# Side-chain replacements in a nanobody against a DUF3892 domain

Target, a DUF3892 domain-containing protein from Candidatus Saccharibacteria: MAVRIRAITKPEGDERYEAISHYWANDVRGILIPLERNWFIDWLDANGTYAFVSEDGDEARCDVKYNGHVRFLQTRADASRANNLLNLPRKRL

Starting nanobody (VHH): QVQLQESGGGLVQAGGSLKLSCTASGLIFRFASMGWFRQIARKKREFVASIGSYRNTTNYLDSVKGRFIISRDDAKNTLYLQMNSLKPEDTAVYYCAARTGFDLSSSPEDYDYWGQGTQVTVSS

In silico complex, binder last:
């Protein structure tokens, strides 16, 4: 089952996808929980599924990327600016 | 192929304790959310307890809170239910269940894999 990301945790002022440390998703009760980046990517891979951002009924899938140091999620390049991981609300742990 | 196998059921007097186990194979256990359900004949399966795959958060049926403890050992691919202060109304077949979600669920429809069940009988 695909997972909607609703918020992110990252350092202030860092606009890189790889700076996101946690992806926030709702549990089945609607409670928003922080998912650590490496754990979540491993979980997506193990379940053969993907994460996405959704705005106004439109969805944008996220790909798993590797920059040589860390794996991270990145919104697909053809997604609208509104449907971008980096535009999601910020949440502190 | 995913397989879940329960054990540890049996006959016990009211006030007694049992510990159920569920061994899992064919899935990556540390990424599965797990639950215990119970069923009396011809009734719907009743949620008992769940434990998430992330941070091991737990949820319990209100009537078992403080008496039952769900836990997991990811190294052994094993789910547990410690049942204390057992009552005759706890008599049921207990089922282990697994889901691919990372979070808790109390709904049997959210679980993808089921064990065959183990009978727990509590005499007065």
């Amino acid at each position: 089952m695909a997972v909607r990301i609703r918020a992110i945790t990252k350092p202030e002022g860092d606009e890189r996808y790889e700076a996101i440390s946690h992806y926030w998703a709702n549990d089945v009760r609607g409670i928003l929980i922080p998912l650590e980046r490496n754990w979540f990517i491993d979980w997506l891979d193990a379940n053969g599924t993907y994460a996405f951002v959704s705005e106004d009924g439109d969805e944008a899938r996220c790909d798993v990327k590797y920059n040589g140091h860390v794996r991270f999620l990145q919104t697909r390049a053809d997604a609208s600016r509104a449907n971008n991981l980096l535009n999601l609300p910020r949440k502190r742990l | 192929q995913v397989q879940l196998q329960e054990s540890g059921g049996g006959l016990v007097q009211a006030g007694g304790s049992l510990k159920l186990s569920c061994t899992a194979s064919g899935l990556i256990f540390r990424f599965a959310s797990m639950g215990w359900f119970r069923q009396i004949a011809r009734k719907k399966r009743e949620f008992v307890a769940s434990i998430g795959s992330y941070r091991n958060t737990t949820n319990y049926l209100d009537s078992v809170k403080g008496r039952f403890i769900i836990s997991r050992d990811d190294a052994k691919n094993t789910l547990y239910l410690q049942m204390n202060s057992l009552k005759p109304e706890d008599t049921a077949v207990y089922y282990c269940a697994a889901r691919t979600g990372f979070d808790l669920s109390s709904s049997p429809e959210d679980y993808d894999y089921w064990g065959q069940g183990t009978q727990v009988t509590v005499s007065s």

The site combines a helical face of the target (W39, D42, W43, A46 and N47) with strand residues A25 to D27 and I33 to E36 and the loop residues V3 and V28. The nanobody binder approaches it through I28 and F31 of CDR1, S53 and Y54 of CDR2, and T100, F102 and D103 of CDR3. Numbering is sequential along each chain and follows no antibody scheme.

All structures and outcomes here are computed, and none has been tested experimentally. Each design is built from and compared with the best design so far, initially the starting nanobody.

## D103R

Incorporating D103R is predicted to reduce affinity sharply. Binder D103 rests against target D27, despite their shared negative charge, and hydrogen bonds to the backbone of target V28. Arginine might seem a natural partner for D27, but the variant has no reliable modelled pose. A plausible inference is that the backbone bond needs a short acceptor, a role the long, hydrogen-donating arginine side chain cannot fill.

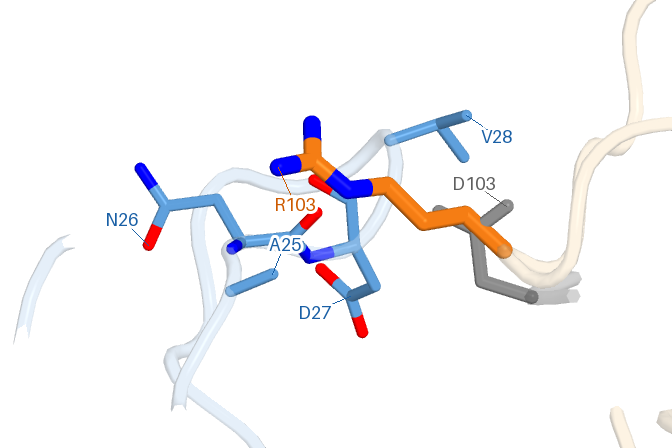
D103R laid onto the earlier design's pose near target D27 and V28, with the old side chain in gray, the new one in orange and target residues in blue. Dashes in these pictures mark polar contacts in a single prediction; the text counts only contacts that most of the models share.

## D103N

If the binder is given D103N, it is expected to bind the target worse. Asparagine keeps the size of aspartate and removes the like charge beside target D27, yet its placement on the target is uncertain. A neutral amide is a weaker acceptor than a carboxylate, so the bond to the target V28 backbone may be worth more than relief from repulsion.

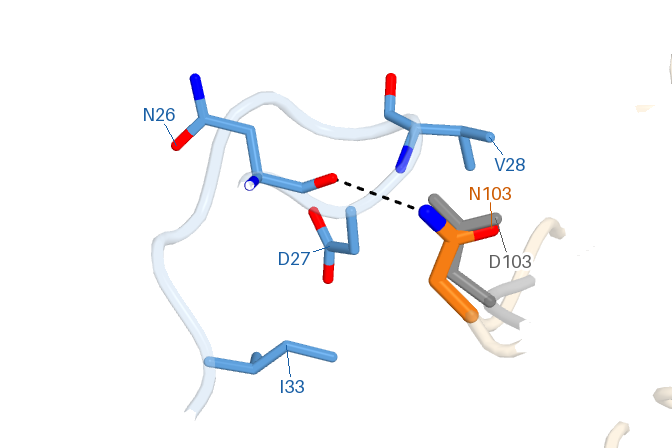
D103N with target N26, D27, V28 and I33.

## F31W

The replacement F31W hurts predicted binding. Binder F31 lies against target W39, D42, W43 and A46, and a backbone hydrogen bond also links it to W43. Tryptophan preserves aromatic character but yields no dependable pose, suggesting that this helical surface accommodates a single ring more readily than a bulkier indole.

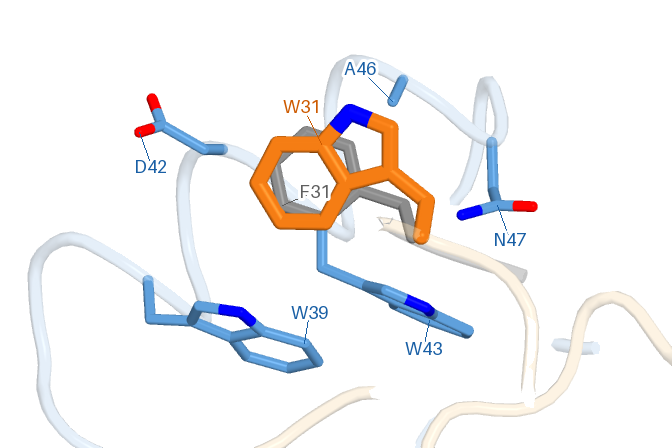
F31W with target W39, D42, W43, A46 and N47.

## Y54I

Predicted affinity for the target after Y54I is reduced. Binder Y54 covers target P34, L35, E36 and W39 and hydrogen bonds to the backbone of P34 and E36. Isoleucine leaves the complex poorly defined. Although hydrophobic, it has neither the flat ring nor the hydroxyl, and both probably help tyrosine lie along this strand.

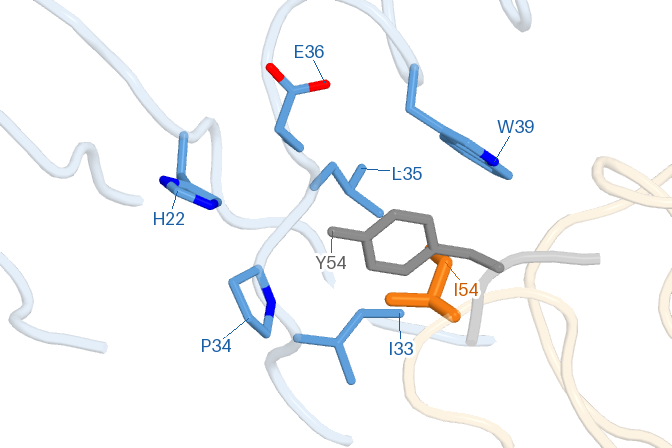
Y54I with target P34, L35, E36 and W39.

## S53I/Y54V

Binding to the target under S53I/Y54V is predicted to be impaired. Binder S53 touches target W39, while its neighbor Y54 reaches both W39 and the strand backbone. With two branched aliphatic residues in their place, no trustworthy pose emerges. Loss of the tyrosine could suffice to explain this, and the effect of S53I cannot be separated out.

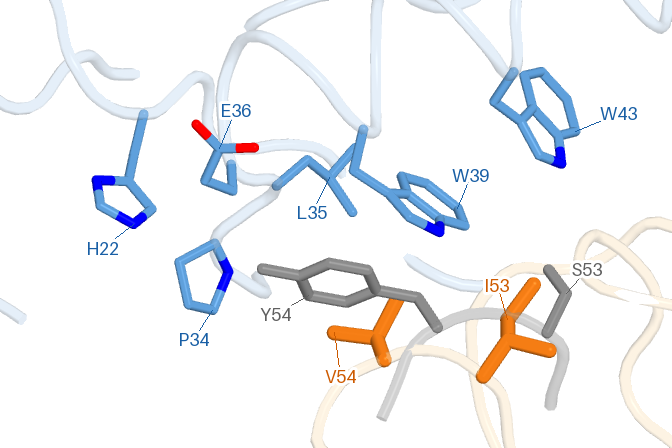
S53I/Y54V with target P34, L35, E36, W39 and W43.

## D103G

Under D103G, the interface is expected to become weaker. Glycine removes the charge near target D27, but also the side chain that contacts D27 and can accept a bond from the V28 backbone. The binder's position becomes uncertain, consistent with aspartate making a net favorable contribution. Added loop flexibility may also play a part.

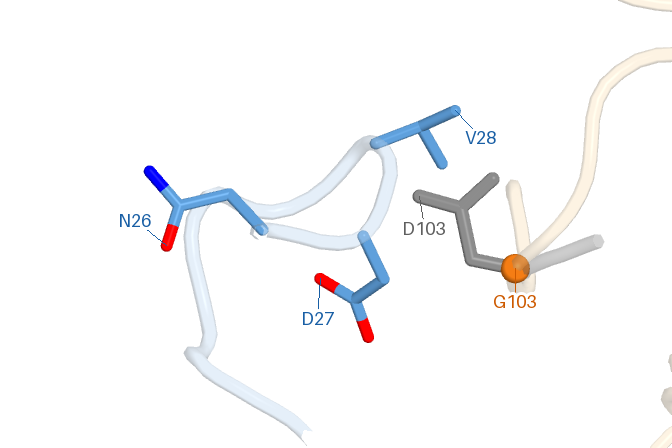
D103G with target N26, D27 and V28.

## F102H

Incorporating F102H is predicted to reduce affinity. Binder F102 sits among target V3, I33, L35, W39 and W43, a wholly hydrophobic group. The histidine variant does not settle into a credible pose. Its smaller, more polar ring presumably fills this space less well and costs more to remove from water.

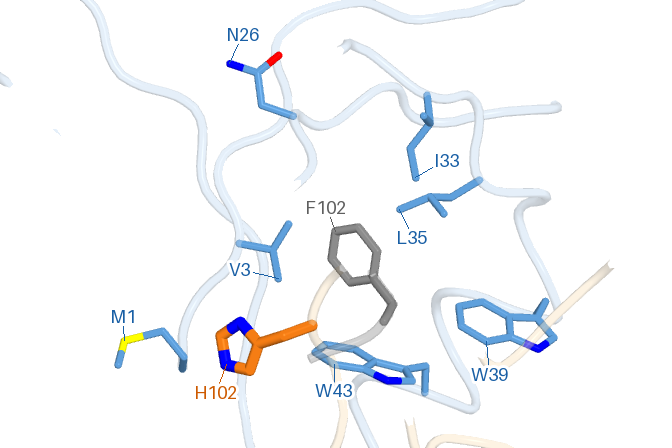
F102H laid onto the earlier design's pose, with target V3, I33, L35, W39 and W43.

## T100Y

If the binder is given T100Y, it is predicted to bind less well. Binder T100 engages the target through a backbone hydrogen bond to W43, which tyrosine could in principle retain. No clear pose is obtained, however, perhaps because a large ring crowds the helix or disturbs the shape of CDR3.

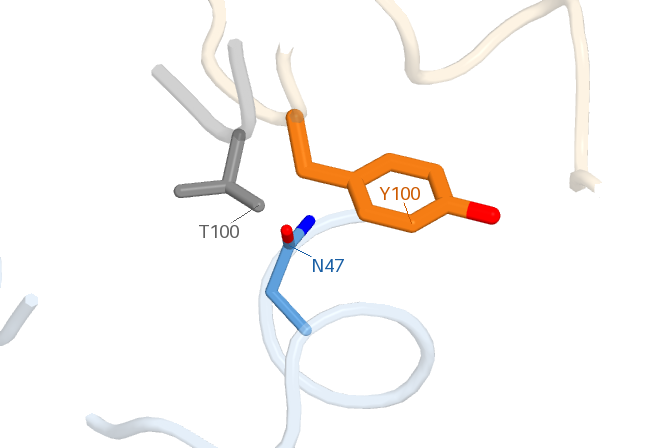
T100Y with target N47.

## I28A/F102Y

The paired replacement I28A/F102Y helps predicted binding. Binder Y102 keeps all the hydrophobic partners of phenylalanine, extends to target A25 and N26, and gains a hydrogen bond to the N26 backbone. Meanwhile, binder A28 only grazes target A46, against which isoleucine rested.

A hydroxyl that finds a backbone partner while the ring stays in its hydrophobic surroundings is an attractive explanation, but neither replacement is tested alone. Both are carried forward in the best design so far.

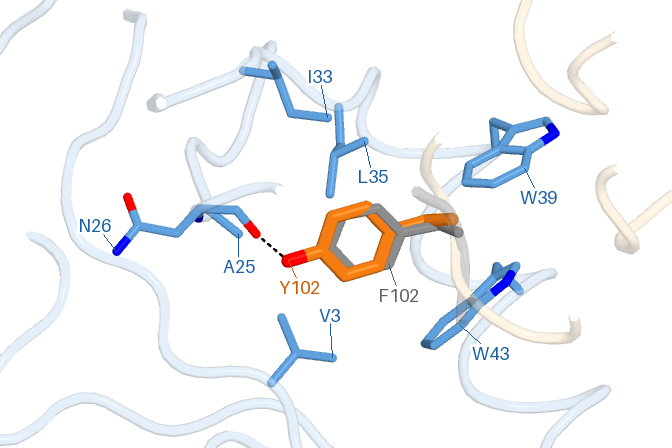
F102Y with target V3, A25, N26, I33, L35, W39 and W43.

## T100N

Predicted affinity after T100N is essentially unchanged. The backbone hydrogen bond from binder position 100 to target W43 disappears, and asparagine only brushes W43 and N47. The bond therefore appears dispensable, and the position seems to tolerate another small polar residue. T100 is retained.

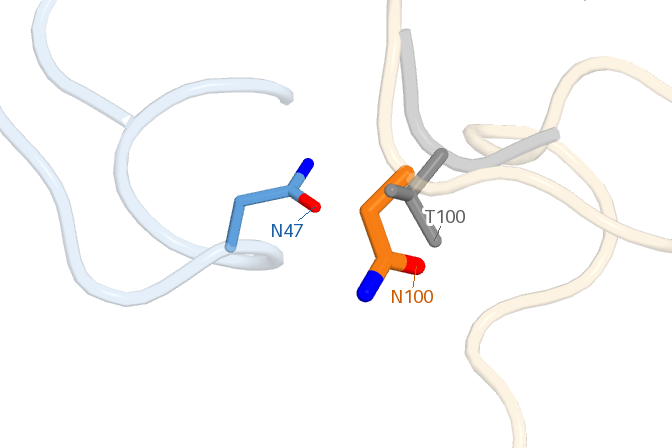
T100N with target N47.

## Y54V

Binding under Y54V, this time with S53 intact, is predicted to be severely impaired. In the best design so far, binder Y54 contacts target L35, E36 and W39 and hydrogen bonds to the E36 backbone. Valine gives no reliable pose. As with isoleucine, a short aliphatic side chain apparently cannot replace the reach and polar tip of tyrosine.

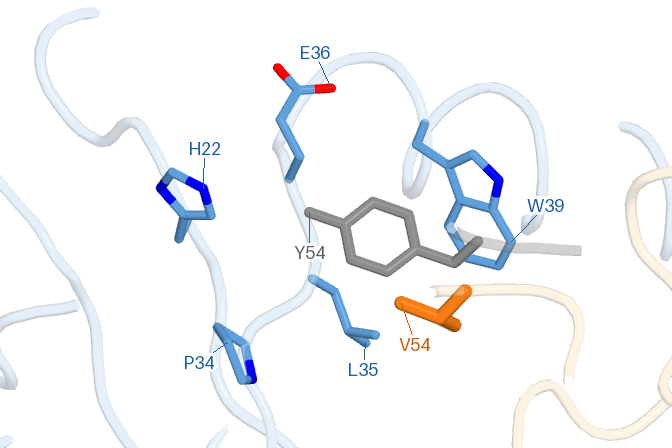
Y54V with target P34, L35, E36 and W39.

## A28I/D103Q

Under A28I/D103Q, the modelled interface becomes much weaker. The first replacement restores the isoleucine that originally met target A46. The second puts a longer, neutral amide where aspartate contacts target D27 and bonds to the V28 backbone. The resulting pose is uncertain. Earlier results at binder position 103 make glutamine the likelier cause, although the pair does not isolate it.

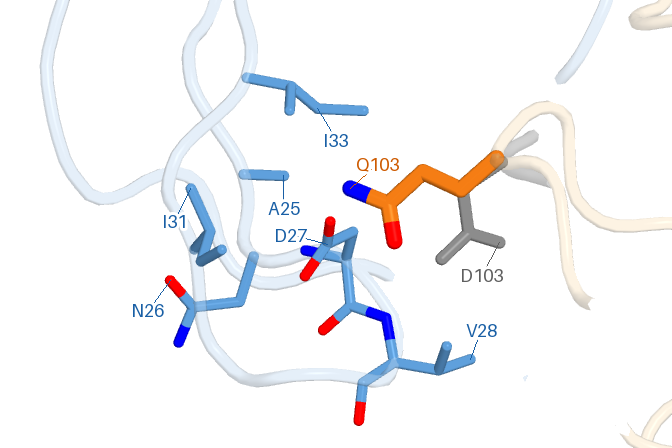
D103Q laid onto the earlier design's pose, with target N26, D27 and V28.

## T100P

Incorporating T100P is predicted to boost affinity. Binder P100 keeps the backbone hydrogen bond to target W43, as proline can through its carbonyl. It adds no contact, and binder Y102 loses its contact with target A25, so the contacts do not explain the gain. Proline may instead restrict CDR3 to a shape suited to binding. T100P joins I28A/F102Y in the best design so far.

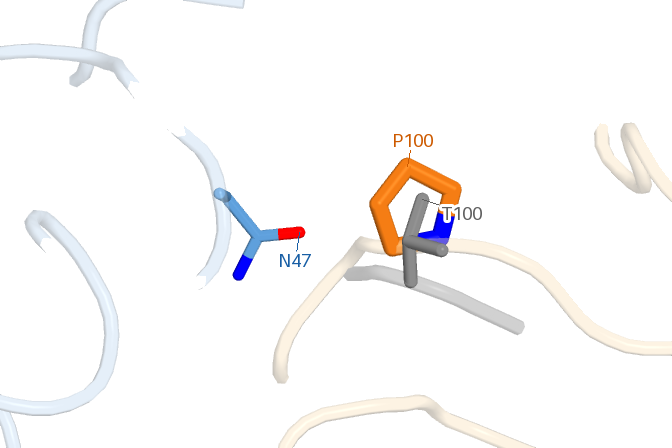
T100P with target N47.

## D103E

If the binder is given D103E, it is expected to bind far worse. Binder D103 now lies against both target D27 and V28, still bonded to the V28 backbone. Glutamate preserves the charge and adds just one methylene, yet the complex is no longer well defined. Together with the asparagine result, this suggests that the position needs both a carboxylate and the short reach of aspartate.

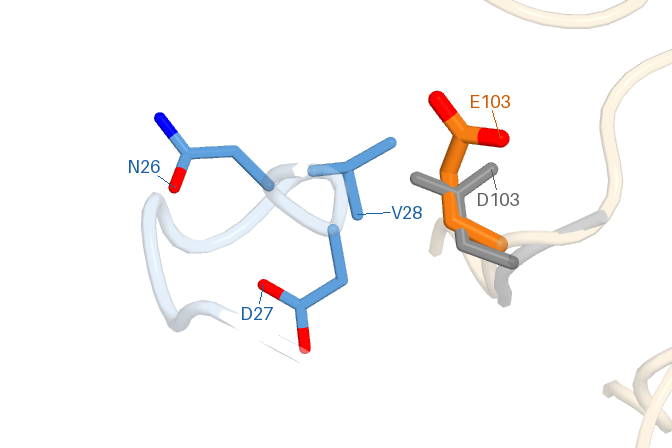
D103E with target N26, D27 and V28.

## Y102A/D103E

The combination Y102A/D103E greatly hurts predicted binding. Alanine removes the ring that contacts target V3, I33, L35, W39 and W43, along with the hydroxyl that can bond to the N26 backbone. Glutamate again lengthens the acid facing target V28, and no convincing pose remains. Since D103E alone is already very damaging, the cost of Y102A cannot be determined.

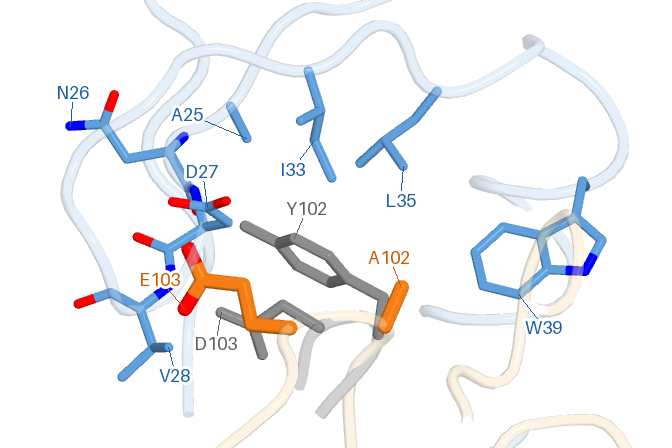
Y102A/D103E laid onto the earlier design's pose, with target N26, D27, V28, I33, L35 and W39.

## G52S

Predicted affinity after G52S is greatly improved. Neither glycine nor serine at this CDR2 position makes steady contact with the target, and the backbone bond between binder P100 and target W43 is lost. The contacts thus offer no explanation. Serine might stabilize the loop that presents binder S53 and Y54, but this is conjecture. G52S is carried forward.

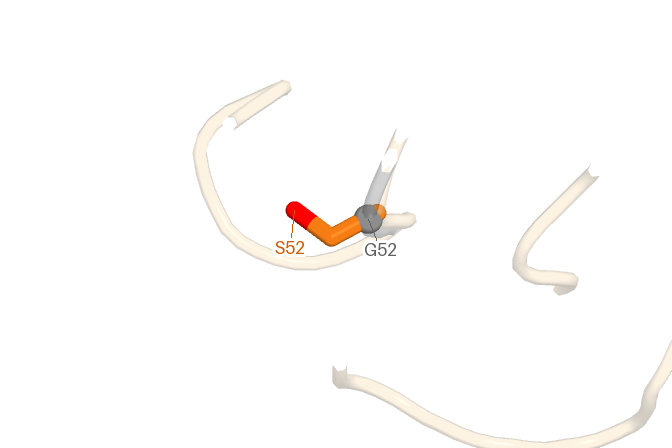
G52S, with no target residue close enough to be drawn.

## Final design and preferences of the target

The best design overall carries I28A/G52S/T100P/F102Y. It is predicted to bind far better than the starting nanobody, and its interface is modelled with confidence.

Final sequence: QVQLQESGGGLVQAGGSLKLSCTASGLAFRFASMGWFRQIARKKREFVASISSYRNTTNYLDSVKGRFIISRDDAKNTLYLQMNSLKPEDTAVYYCAARPGYDLSSSPEDYDYWGQGTQVTVSS

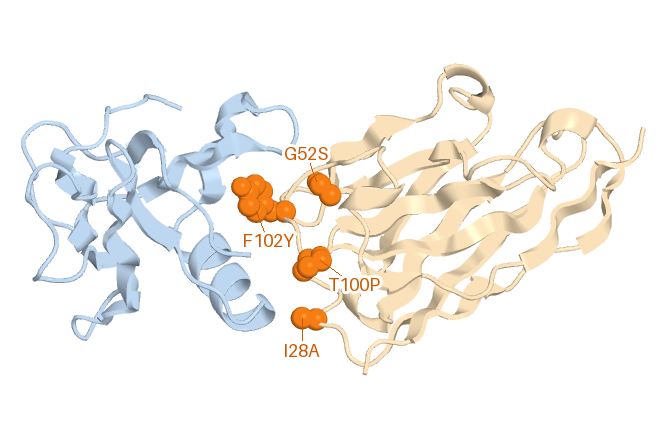
The whole final complex, with the target in pale blue, the binder in pale orange and side chains that differ from the start as orange spheres.

The predictions favor three aromatic binder residues arranged around target W39. Position 31 suits phenylalanine, which covers the helix from W39 to A46. Position 54 suits tyrosine, which meets P34, L35 and W39 and bonds to the backbone of P34 and E36, while the adjacent S53 also touches W39. Position 102 suits a six-membered ring among V3, I33, L35, W39 and W43, with tyrosine adding a bond to the N26 backbone. At binder position 103, the predictions favor aspartate bonded to the target V28 backbone, despite the nearby negative charge of D27.

Around these anchors, they favor serine at binder position 52 and proline at 100, possibly for their effects on loop shape, and they accept alanine at 28. They disfavor tryptophan at 31, branched aliphatic residues at 54, tyrosine at 100, histidine at 102, and lengthening, removing, neutralizing or reversing the charge of the side chain at 103.